# Reading a nanobody interface on a putative cell division protein

The surface covered here is mostly greasy, with polar residues around it: two helices, with a strand and loops between them. It belongs to a putative cell division protein from Gammaproteobacteria, and the sequence shown may be only one domain of it. The binder is a nanobody, a single antibody domain that makes contact mainly through three loops, CDR1, CDR2 and CDR3.

No binding was measured: both the structures and the effects described here are computed by a prediction model.

Target sequence: MNNQGQAFTPRELANYEHLPQLFGPQRAQQQVMQQYQALSQMLRPLGFSIARLELRERGSWFLTTGAGSSGPGIELLLGRDRLVEKMRRFIAIYDKTLKEQITNIASVDLRYANGLAVGWREPAAPTTAKPAVAKN

Starting nanobody sequence: QVKLEESGGGLVQAGRSLRLSCAASEHLDNFILIGWFRQAPGKERESVAVILNFEGSISYADSVKGRFTISRDNAKKTLYLQMNSLKPEDTAVYYCAAILVGSRREFSWGQGTQVTVSS

The two are predicted to dock like this:
């Protein structure tokens, strides 16, 4: 055990293995926390947790859901702004069309004015599920 | 680098109170969590009271519920632990510890402050 400020794993740290990974520039740490709290509140009723939320230096937001009974985590590409609006769009489309296929979804790109694009997992190559919006 | 500095420990008779302080080098809302941990002689370090900012809750060890209260002063970047009705089994080194946003879930630890509760 090391008391000199280095990270150590006491038994108590096992109680915190569910902690999200939150990343962002130093100037934006509070913003990342606030967005995590807002987005987590929206996703919790669907049974999603947030494993990672990252604001990259160029201003784009990336979110990864936690792995669970619904399969591996899913990456959401949220772009630069209007994250809550984009999350509502994901939730609406998830409820209507995606939930029965959720274990085959690797990513959802929400960087469009309308709609979204789904990236399917490679081993279960999609049987021509039609994305709402063409990529790019 | 996060700096955490505890103060307020000492020798106190059972049944009395102490208040611990932890001065942080970062705004307290920048931590995923921040809290108090303790290590008694011959025992493993354990959590005492933790503010879980990421989910907006506070967690207390069962052994201290109703006696200890965690609080904070954001303007002073200071975390507090009010310890009432102290018992000899509360004797330990008390540590302030936190995880900062962006730190890969690594705890930063203070140096600790000794609390000794005599009968």
């Amino acid at each position: 055990m090391n008391n000199q400020g280095q990270a150590f794993t006491p038994r108590e740290l096992a109680n915190y293995e569910h902690l999200p990974q939150l990343f962002g520039p130093q100037r934006a740490q509070q913003q990342v926390m606030q967005q995590y709290q807002a987005l987590s509140q929206m996703l919790r009723p669907l049974g999603f947790s947030i494993a990672r939320l990252e604001l990259r230096e160029r201003g784009s937001w990336f979110l990864t859901t936690g792995a669970g009974s619904s399969g591996p985590g899913i990456e959401l590409l949220l772009g630069r702004d209007r994250l809550v609006e984009k999350m509502r769009r994901f939730i609406a489309i998830y409820d209507k069309t995606l939930k029965e296929q959720i274990t085959n979804i690797a990513s959802v790109d929400l960087r469009y004015a309308n709609g979204l694009a789904v990236g399917w997992r490679e081993p279960a190559a999609p049987t021509t599920a039609k994305p709402a919006v063409a990529k790019n | 680098q996060v700096k955490l500095e505890e103060s307020g420990g000492g020798l106190v008779q059972a049944g009395r109170s102490l208040r611990l302080s932890c001065a942080a080098s970062e705004h307290l809302d920048n931590f995923i969590l921040i809290g108090w941990f303790r290590q008694a002689p011959g025992k493993e370090r354990e959590s005492v009271a933790v503010i879980l900012n990421f989910e907006g809750s506070i967690s207390y060890a069962d052994s201290v519920k109703g006696r200890f209260t965690i609080s904070r002063d954001n303007a002073k970047k200071t975390l507090y632990l009010q310890m009432n009705s102290l018992k000899p089994e509360d004797t330990a080194v008390y540590y302030c510890a936190a995880i900062l946003v962006g730190s890969r879930r690594e705890f930063s630890w203070g140096q600790g402050t000794q609390v000794t509760v005599s009968s």

Numbering runs sequentially along each chain, so it may differ from standard antibody schemes.

On the target, Leu13, Tyr16, Leu19, Pro20, Leu22, Met33 and Tyr36 form the greasy part, while Glu12, Gln21, Gln29 and Gln37 offer polar contacts. In the starting model, the nanobody's Ile32, Leu33, Leu52, Phe54 and Val101 cover much of the greasy part. Its Asn30, Ser47 and Arg105 make side-chain hydrogen bonds, and Gly102 pairs backbone to backbone with target Leu22. This start is the first reference.

## Asp29→Tyr / Leu52→Asp

Q: Asp29 is in CDR1 and Leu52 in CDR2. What happens when the first becomes aromatic and the second acidic?

A: This mutant is expected to be a much weaker binder, so the reference stays. Asp29 made only slight contact with target Gln30 and Met33, while Leu52 lay against target Tyr16. The model cannot settle either new side chain. An acid is probably a poor replacement for a greasy residue facing Tyr16, though the two mutations are not separated.

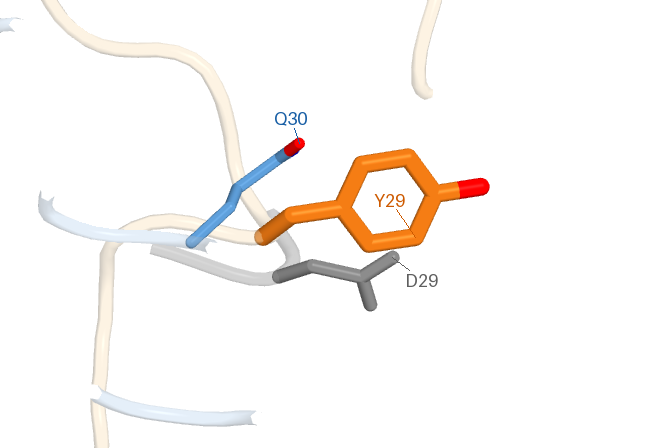
Close-up of Asp29→Tyr near target Gln30, with the old side chain gray, the new one orange and the target's residues blue. Throughout, dashed lines are the polar contacts of just the one model drawn; the text follows the consensus of the predictions, so the two can differ.

## Leu100→His / Val101→Thr / Arg105→Met

Q: All three positions are in CDR3. How does the loop fare with His, Thr and Met?

A: The modelled interface deteriorates, and the reference is kept. His100 stays against target Gln29 and adds a hydrogen bond to it. Thr101 keeps Leu22 but loses Gln29, including a backbone hydrogen bond. Met105 still touches Gln21 but gives up Arg105's hydrogen bonds to the backbone of Glu17 and Leu19. Greasy Met may be a poor stand-in for a polar side chain here.

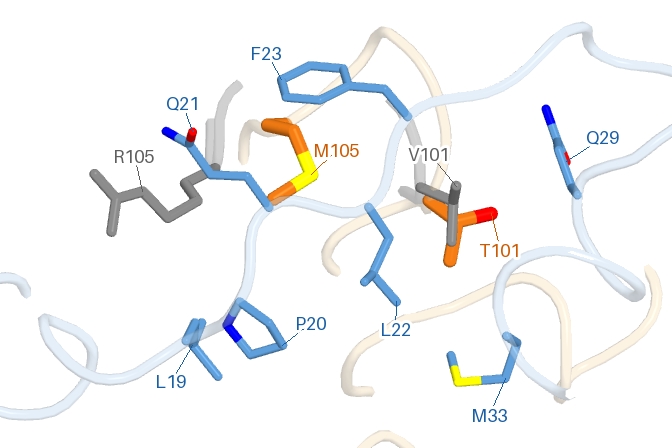
Close-up of Arg105→Met and Val101→Thr near target Leu19, Gln21, Leu22 and Gln29.

## Asn30→Asp / Val101→Ile

Q: CDR1 gains a negative charge and CDR3 a slightly larger greasy side chain. Does the balance shift?

A: Computed binding stays about level, and the reference is unchanged. Asp30 loses Asn30's hydrogen bond to target Gln29 and only grazes Gln29 and Gln30. Ile101 keeps Leu22 and Gln29 and reaches Met33, but without Val101's backbone hydrogen bond to Gln29. The extra greasy contact possibly offsets the lost polar ones.

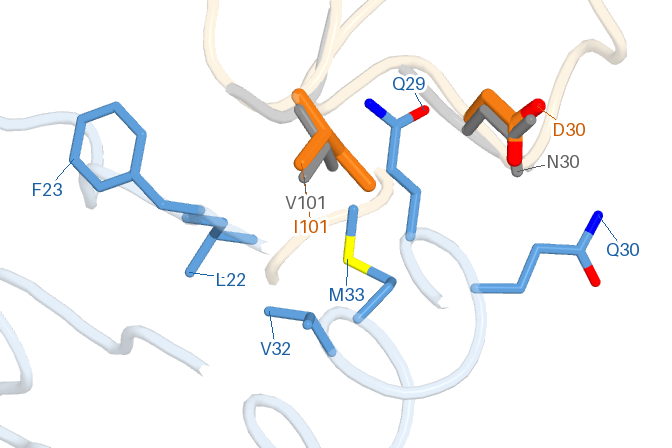
Close-up of Val101→Ile and Asn30→Asp near target Leu22, Gln29, Gln30 and Met33.

## Leu33→Val / Phe54→Trp

Q: One greasy residue in CDR1 shrinks while one in CDR2 grows. Is that an even trade?

A: It is expected to hurt, so neither mutation is carried forward. Leu33 lay firmly against target Tyr16 and Leu19, and the shorter Val33 hardly reaches them. Trp54 keeps all of Phe54's partners: Leu19, Pro20 and Tyr36. The smaller side chain at 33 likely costs something, but whether Trp54 also does harm cannot be told from this pair.

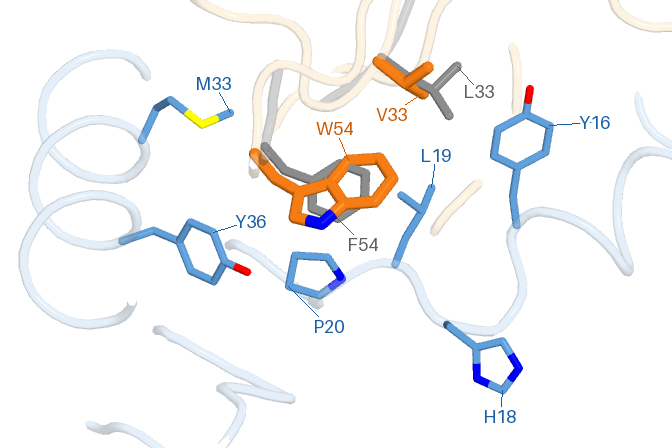
Close-up of Phe54→Trp and Leu33→Val near target Tyr16, Leu19, Pro20 and Tyr36.

## Asn30→Glu / Ile32→Tyr

Q: Both mutations fall in CDR1, one adding an acid and the other an aromatic ring with a hydroxyl. What is the net effect?

A: There is almost no predicted change, and the reference stands. Glu30 loses the hydrogen bond to target Gln29. Tyr32 gives up Met33 but keeps Leu22, gains Leu19 and hydrogen-bonds to the backbone of Pro20. Tyr's mixed greasy and polar character may compensate for what is lost nearby.

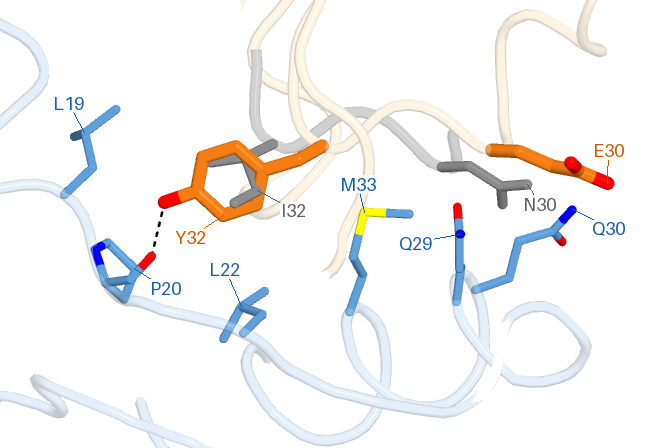
Close-up of Ile32→Tyr and Asn30→Glu near target Leu19, Pro20, Leu22 and Gln29.

## Ile99→Tyr / Leu100→Thr

Q: These neighbors sit in CDR3. What do a larger aromatic and a smaller polar residue do there?

A: Affinity is expected to hold roughly steady, so the reference does not move. Ile99 had only grazed target Leu19; Tyr99 rests against it and hydrogen-bonds to the backbone of Pro20. Thr100, in turn, nearly loses Leu100's contact with Gln29. The gain and the loss may simply cancel.

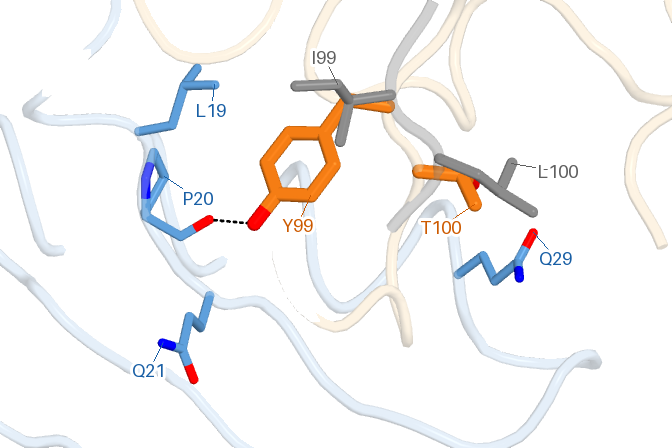
Close-up of Ile99→Tyr and Leu100→Thr near target Leu19, Pro20 and Gln29.

## Leu100→Asp / Arg105→Ser

Q: CDR3 now receives an acid at 100 and a small polar residue at 105. Can it absorb both?

A: Apparently so: the prediction is close to neutral, and the reference remains. Asp100 only grazes target Gln29. Ser105 loses Arg105's hydrogen bonds to the backbone of Glu17 and Leu19, keeping faint contact with Leu13, Pro20 and Gln21. Elsewhere, the nanobody's Glu26 gains a hydrogen bond to target Gln26 and Val101 reaches Phe23, which may make up the difference.

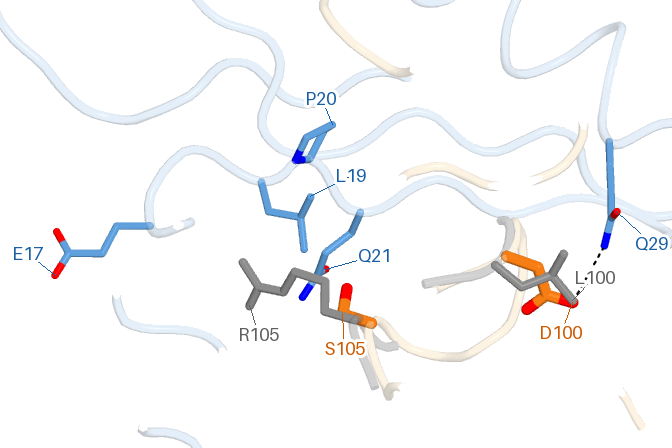
Close-up of Arg105→Ser and Leu100→Asp near target Glu17, Leu19, Gln21 and Gln29.

## Phe54→Arg / Gly102→Glu

Q: A positive charge enters CDR2 and a negative one CDR3. How does the surface receive them?

A: Computed binding goes down sharply, and both mutations are dropped. Phe54 had covered target Leu19, Pro20 and Tyr36, and Gly102 had paired with Leu22 through the backbone. Neither replacement can be placed with confidence. Charge probably suits this greasy surface badly, though the pair does not show which mutation does more damage.

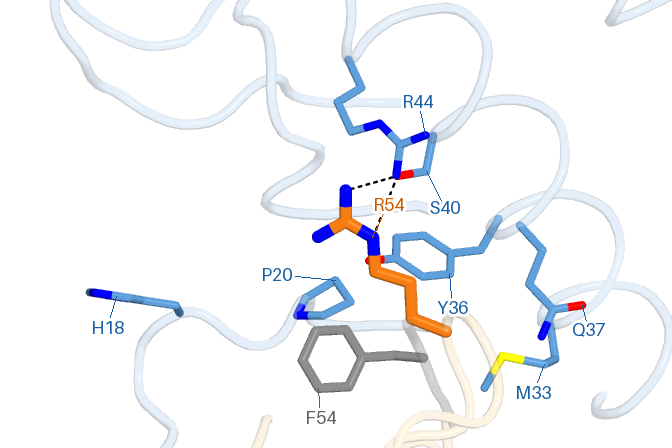
Close-up of Phe54→Arg near target His18, Pro20, Met33 and Tyr36.

## Asn30→Leu / Gly56→Asn / Val101→Ile

Q: CDR1 and CDR3 become greasier, while CDR2 gains a polar side chain. Where does this mutant land?

A: It is expected to be a stronger binder and becomes the new reference, with all three mutations kept. Leu30 trades Asn30's hydrogen bond for greasy contact with target Gln29. Ile101 again adds Met33 to Leu22 and Gln29, and Asn56 just grazes Gln37. Ile101 was also present in the level mutant with Asp30, so it may not be enough alone; an uncharged, greasy residue at 30 might help.

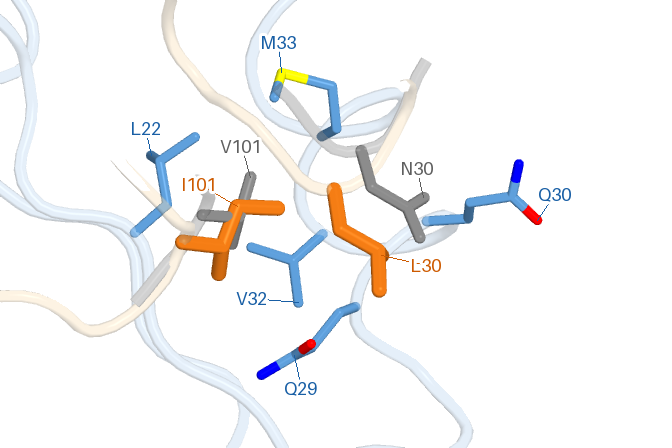
Close-up of Val101→Ile and Asn30→Leu near target Leu22, Gln29, Gln30 and Met33.

## Ile32→Met / Leu52→Ile

Q: Two greasy residues, in CDR1 and CDR2, are exchanged for other greasy ones. Does shape alone matter?

A: The modelled interface deteriorates, so the reference is retained. Met32 keeps target Leu22 and even adds Leu19 and Pro20. Ile52 loses Leu52's contact with Tyr16, which was already faint in this reference. These contacts do not really account for the drop.

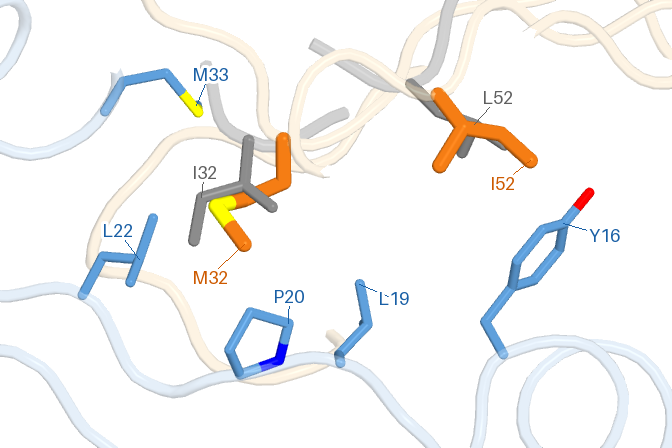
Close-up of Ile32→Met and Leu52→Ile near target Tyr16, Leu19, Pro20 and Leu22.

## Asn53→Gln / Phe54→His / Arg105→Ile

Q: Two CDR2 mutations join one in CDR3. What becomes of the interface?

A: It is expected to be a weaker binder, and the reference holds. Gln53 keeps the backbone hydrogen bond to target Gln37. His54 retains Pro20 and Tyr36 but loses Leu19. Ile105 rests against Leu19, losing Arg105's hydrogen bond to that residue's backbone and its contact with Gln21. A new salt bridge between the nanobody's Glu44 and target Arg11 does not rescue the mutant; more polar His and greasy Ile may each be ill suited to their places.

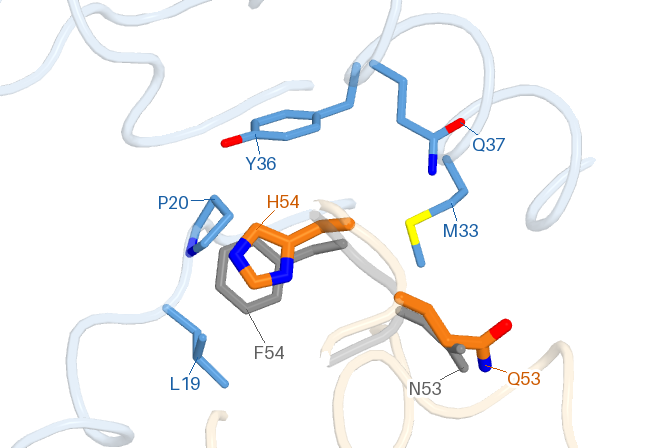
Close-up of Phe54→His and Asn53→Gln near target Leu19, Pro20, Tyr36 and Gln37.

## Leu30→Asp / Ile101→Leu / Gly102→Thr

Q: CDR1 takes an acid again, while two adjacent CDR3 residues change. How much does this matter?

A: A great deal: affinity is expected to be strongly reduced, and nothing is carried forward. Asp30 only grazes target Gln29 and Gln30. Leu101 keeps Leu22 and Gln29 but loses Met33. Thr102 loses the backbone pairing with Leu22, perhaps an important loss, although the three effects are not separated.

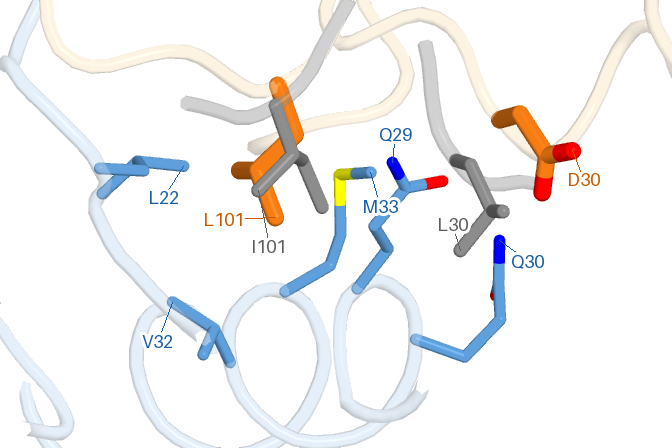
Close-up of Ile101→Leu and Leu30→Asp near target Leu22, Gln29, Gln30 and Met33.

## Gly102→Asn / Arg105→Asn

Q: Asn enters CDR3 twice. What can it do at these two places?

A: Computed binding goes up, and this mutant becomes the reference. Asn102 preserves the backbone pairing with target Leu22, touches Phe23 and hydrogen-bonds to the backbone of Gly24. Asn105 stays against Gln21 and hydrogen-bonds to the backbone of both Leu19 and Pro20. Uncharged polar side chains plausibly suit this exposed target backbone, but the two mutations share the credit.

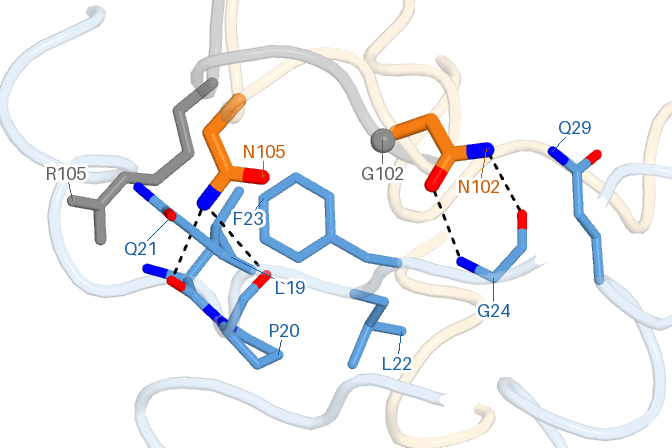
Close-up of Arg105→Asn and Gly102→Asn near target Leu19, Pro20, Leu22 and Gly24.

## Phe54→Val / Glu106→Lys

Q: CDR2 loses an aromatic ring, and a CDR3 charge is reversed. Which way does the prediction go?

A: The modelled interface improves, and both mutations enter the reference. Val54 keeps target Pro20 and Tyr36 but gives up Leu19, which the nanobody's Ile32 and Leu33 now cover. Val50 also gains Tyr16. Residue 106 has no steady target contact before or after. A smaller greasy residue at 54 may let its neighbors contribute more, though Lys106 cannot be ruled out as a contributor.

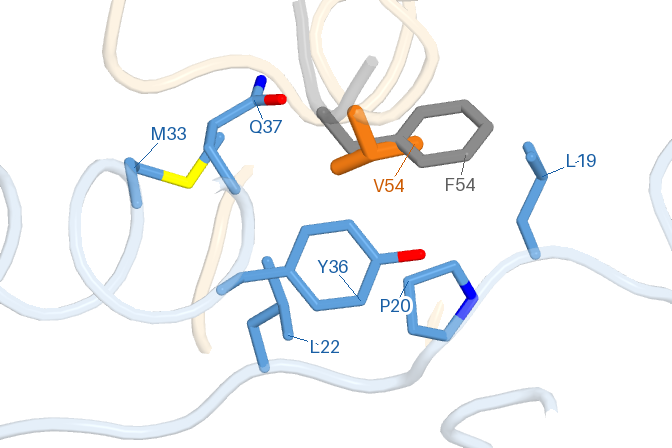
Close-up of Phe54→Val near target Leu19, Pro20, Met33 and Tyr36.

## Asp29→Leu / Leu30→Asn

Q: Two CDR1 neighbors change, one turning greasy and the other polar. Does the reference give way?

A: No, computed binding is essentially unchanged and the reference stays. Leu29 makes the same faint contact with target Gln30 and Met33 as Asp29. Asn30 hydrogen-bonds to Gln29 and still touches it, but loses Gln30. One kind of contact may stand in for the other.

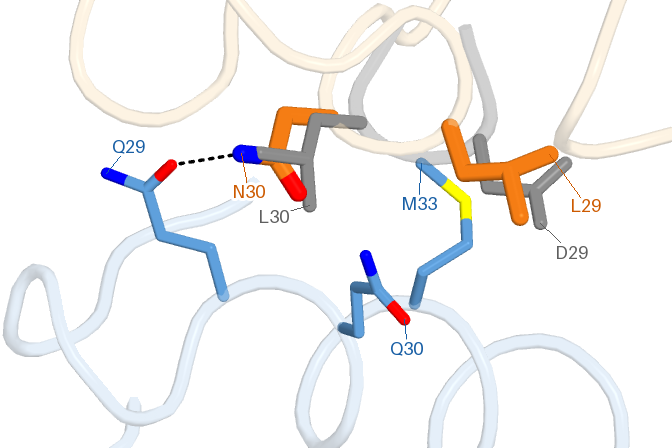
Close-up of Leu30→Asn and Asp29→Leu near target Gln29, Gln30 and Met33.

## The final design

The best design is the reference carrying Asn30→Leu, Phe54→Val, Gly56→Asn, Val101→Ile, Gly102→Asn, Arg105→Asn and Glu106→Lys. It is predicted to bind far better than the start.

Final nanobody sequence: QVKLEESGGGLVQAGRSLRLSCAASEHLDLFILIGWFRQAPGKERESVAVILNVENSISYADSVKGRFTISRDNAKKTLYLQMNSLKPEDTAVYYCAAILINSRNKFSWGQGTQVTVSS

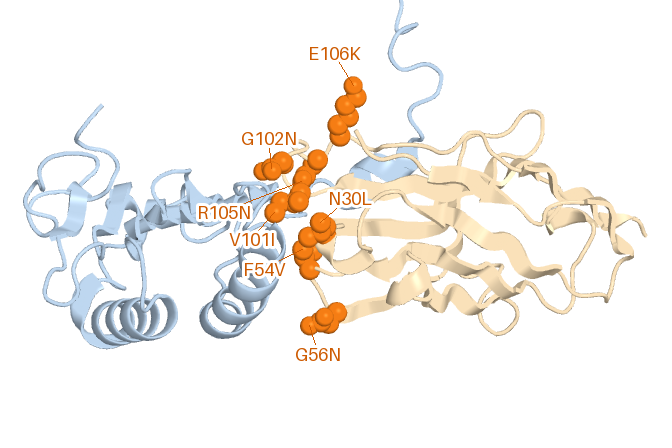
The whole final complex, with the target pale blue, the nanobody pale orange and the side chains that differ from the start as orange spheres.

## What this target wants from a binder

The predictions favor a greasy center. Leu33 and Leu52 face target Tyr16 and Leu19, and mutants that replace either one fare worse, always with a second mutation present. Ile32 covers Leu19 and Leu22; Tyr seems tolerable there, while Met appears in a weaker mutant. At 54, compact Val is favored beside Pro20 and Tyr36, whereas Trp, His and especially Arg occur in weaker ones. Ile101 spans Leu22, Gln29 and Met33.

Around that center, the predictions favor uncharged polar groups. Asn102 and Asn105 meet exposed target backbone, and Asn56 hydrogen-bonds to Gln37. At 105, Met and Ile accompany losses, while Ser is tolerated. At 102, keeping the backbone pairing with Leu22 looks wise, since the Glu and Thr mutants fall far behind. Position 30 accepts Leu or Asn; acids there never accompany a gain. Position 100 looks forgiving, as Thr and Asp both appear in level mutants.

The main thing to avoid is charge placed against the greasy center. Because every mutant combines mutations, these preferences are best treated as predictions to test one position at a time.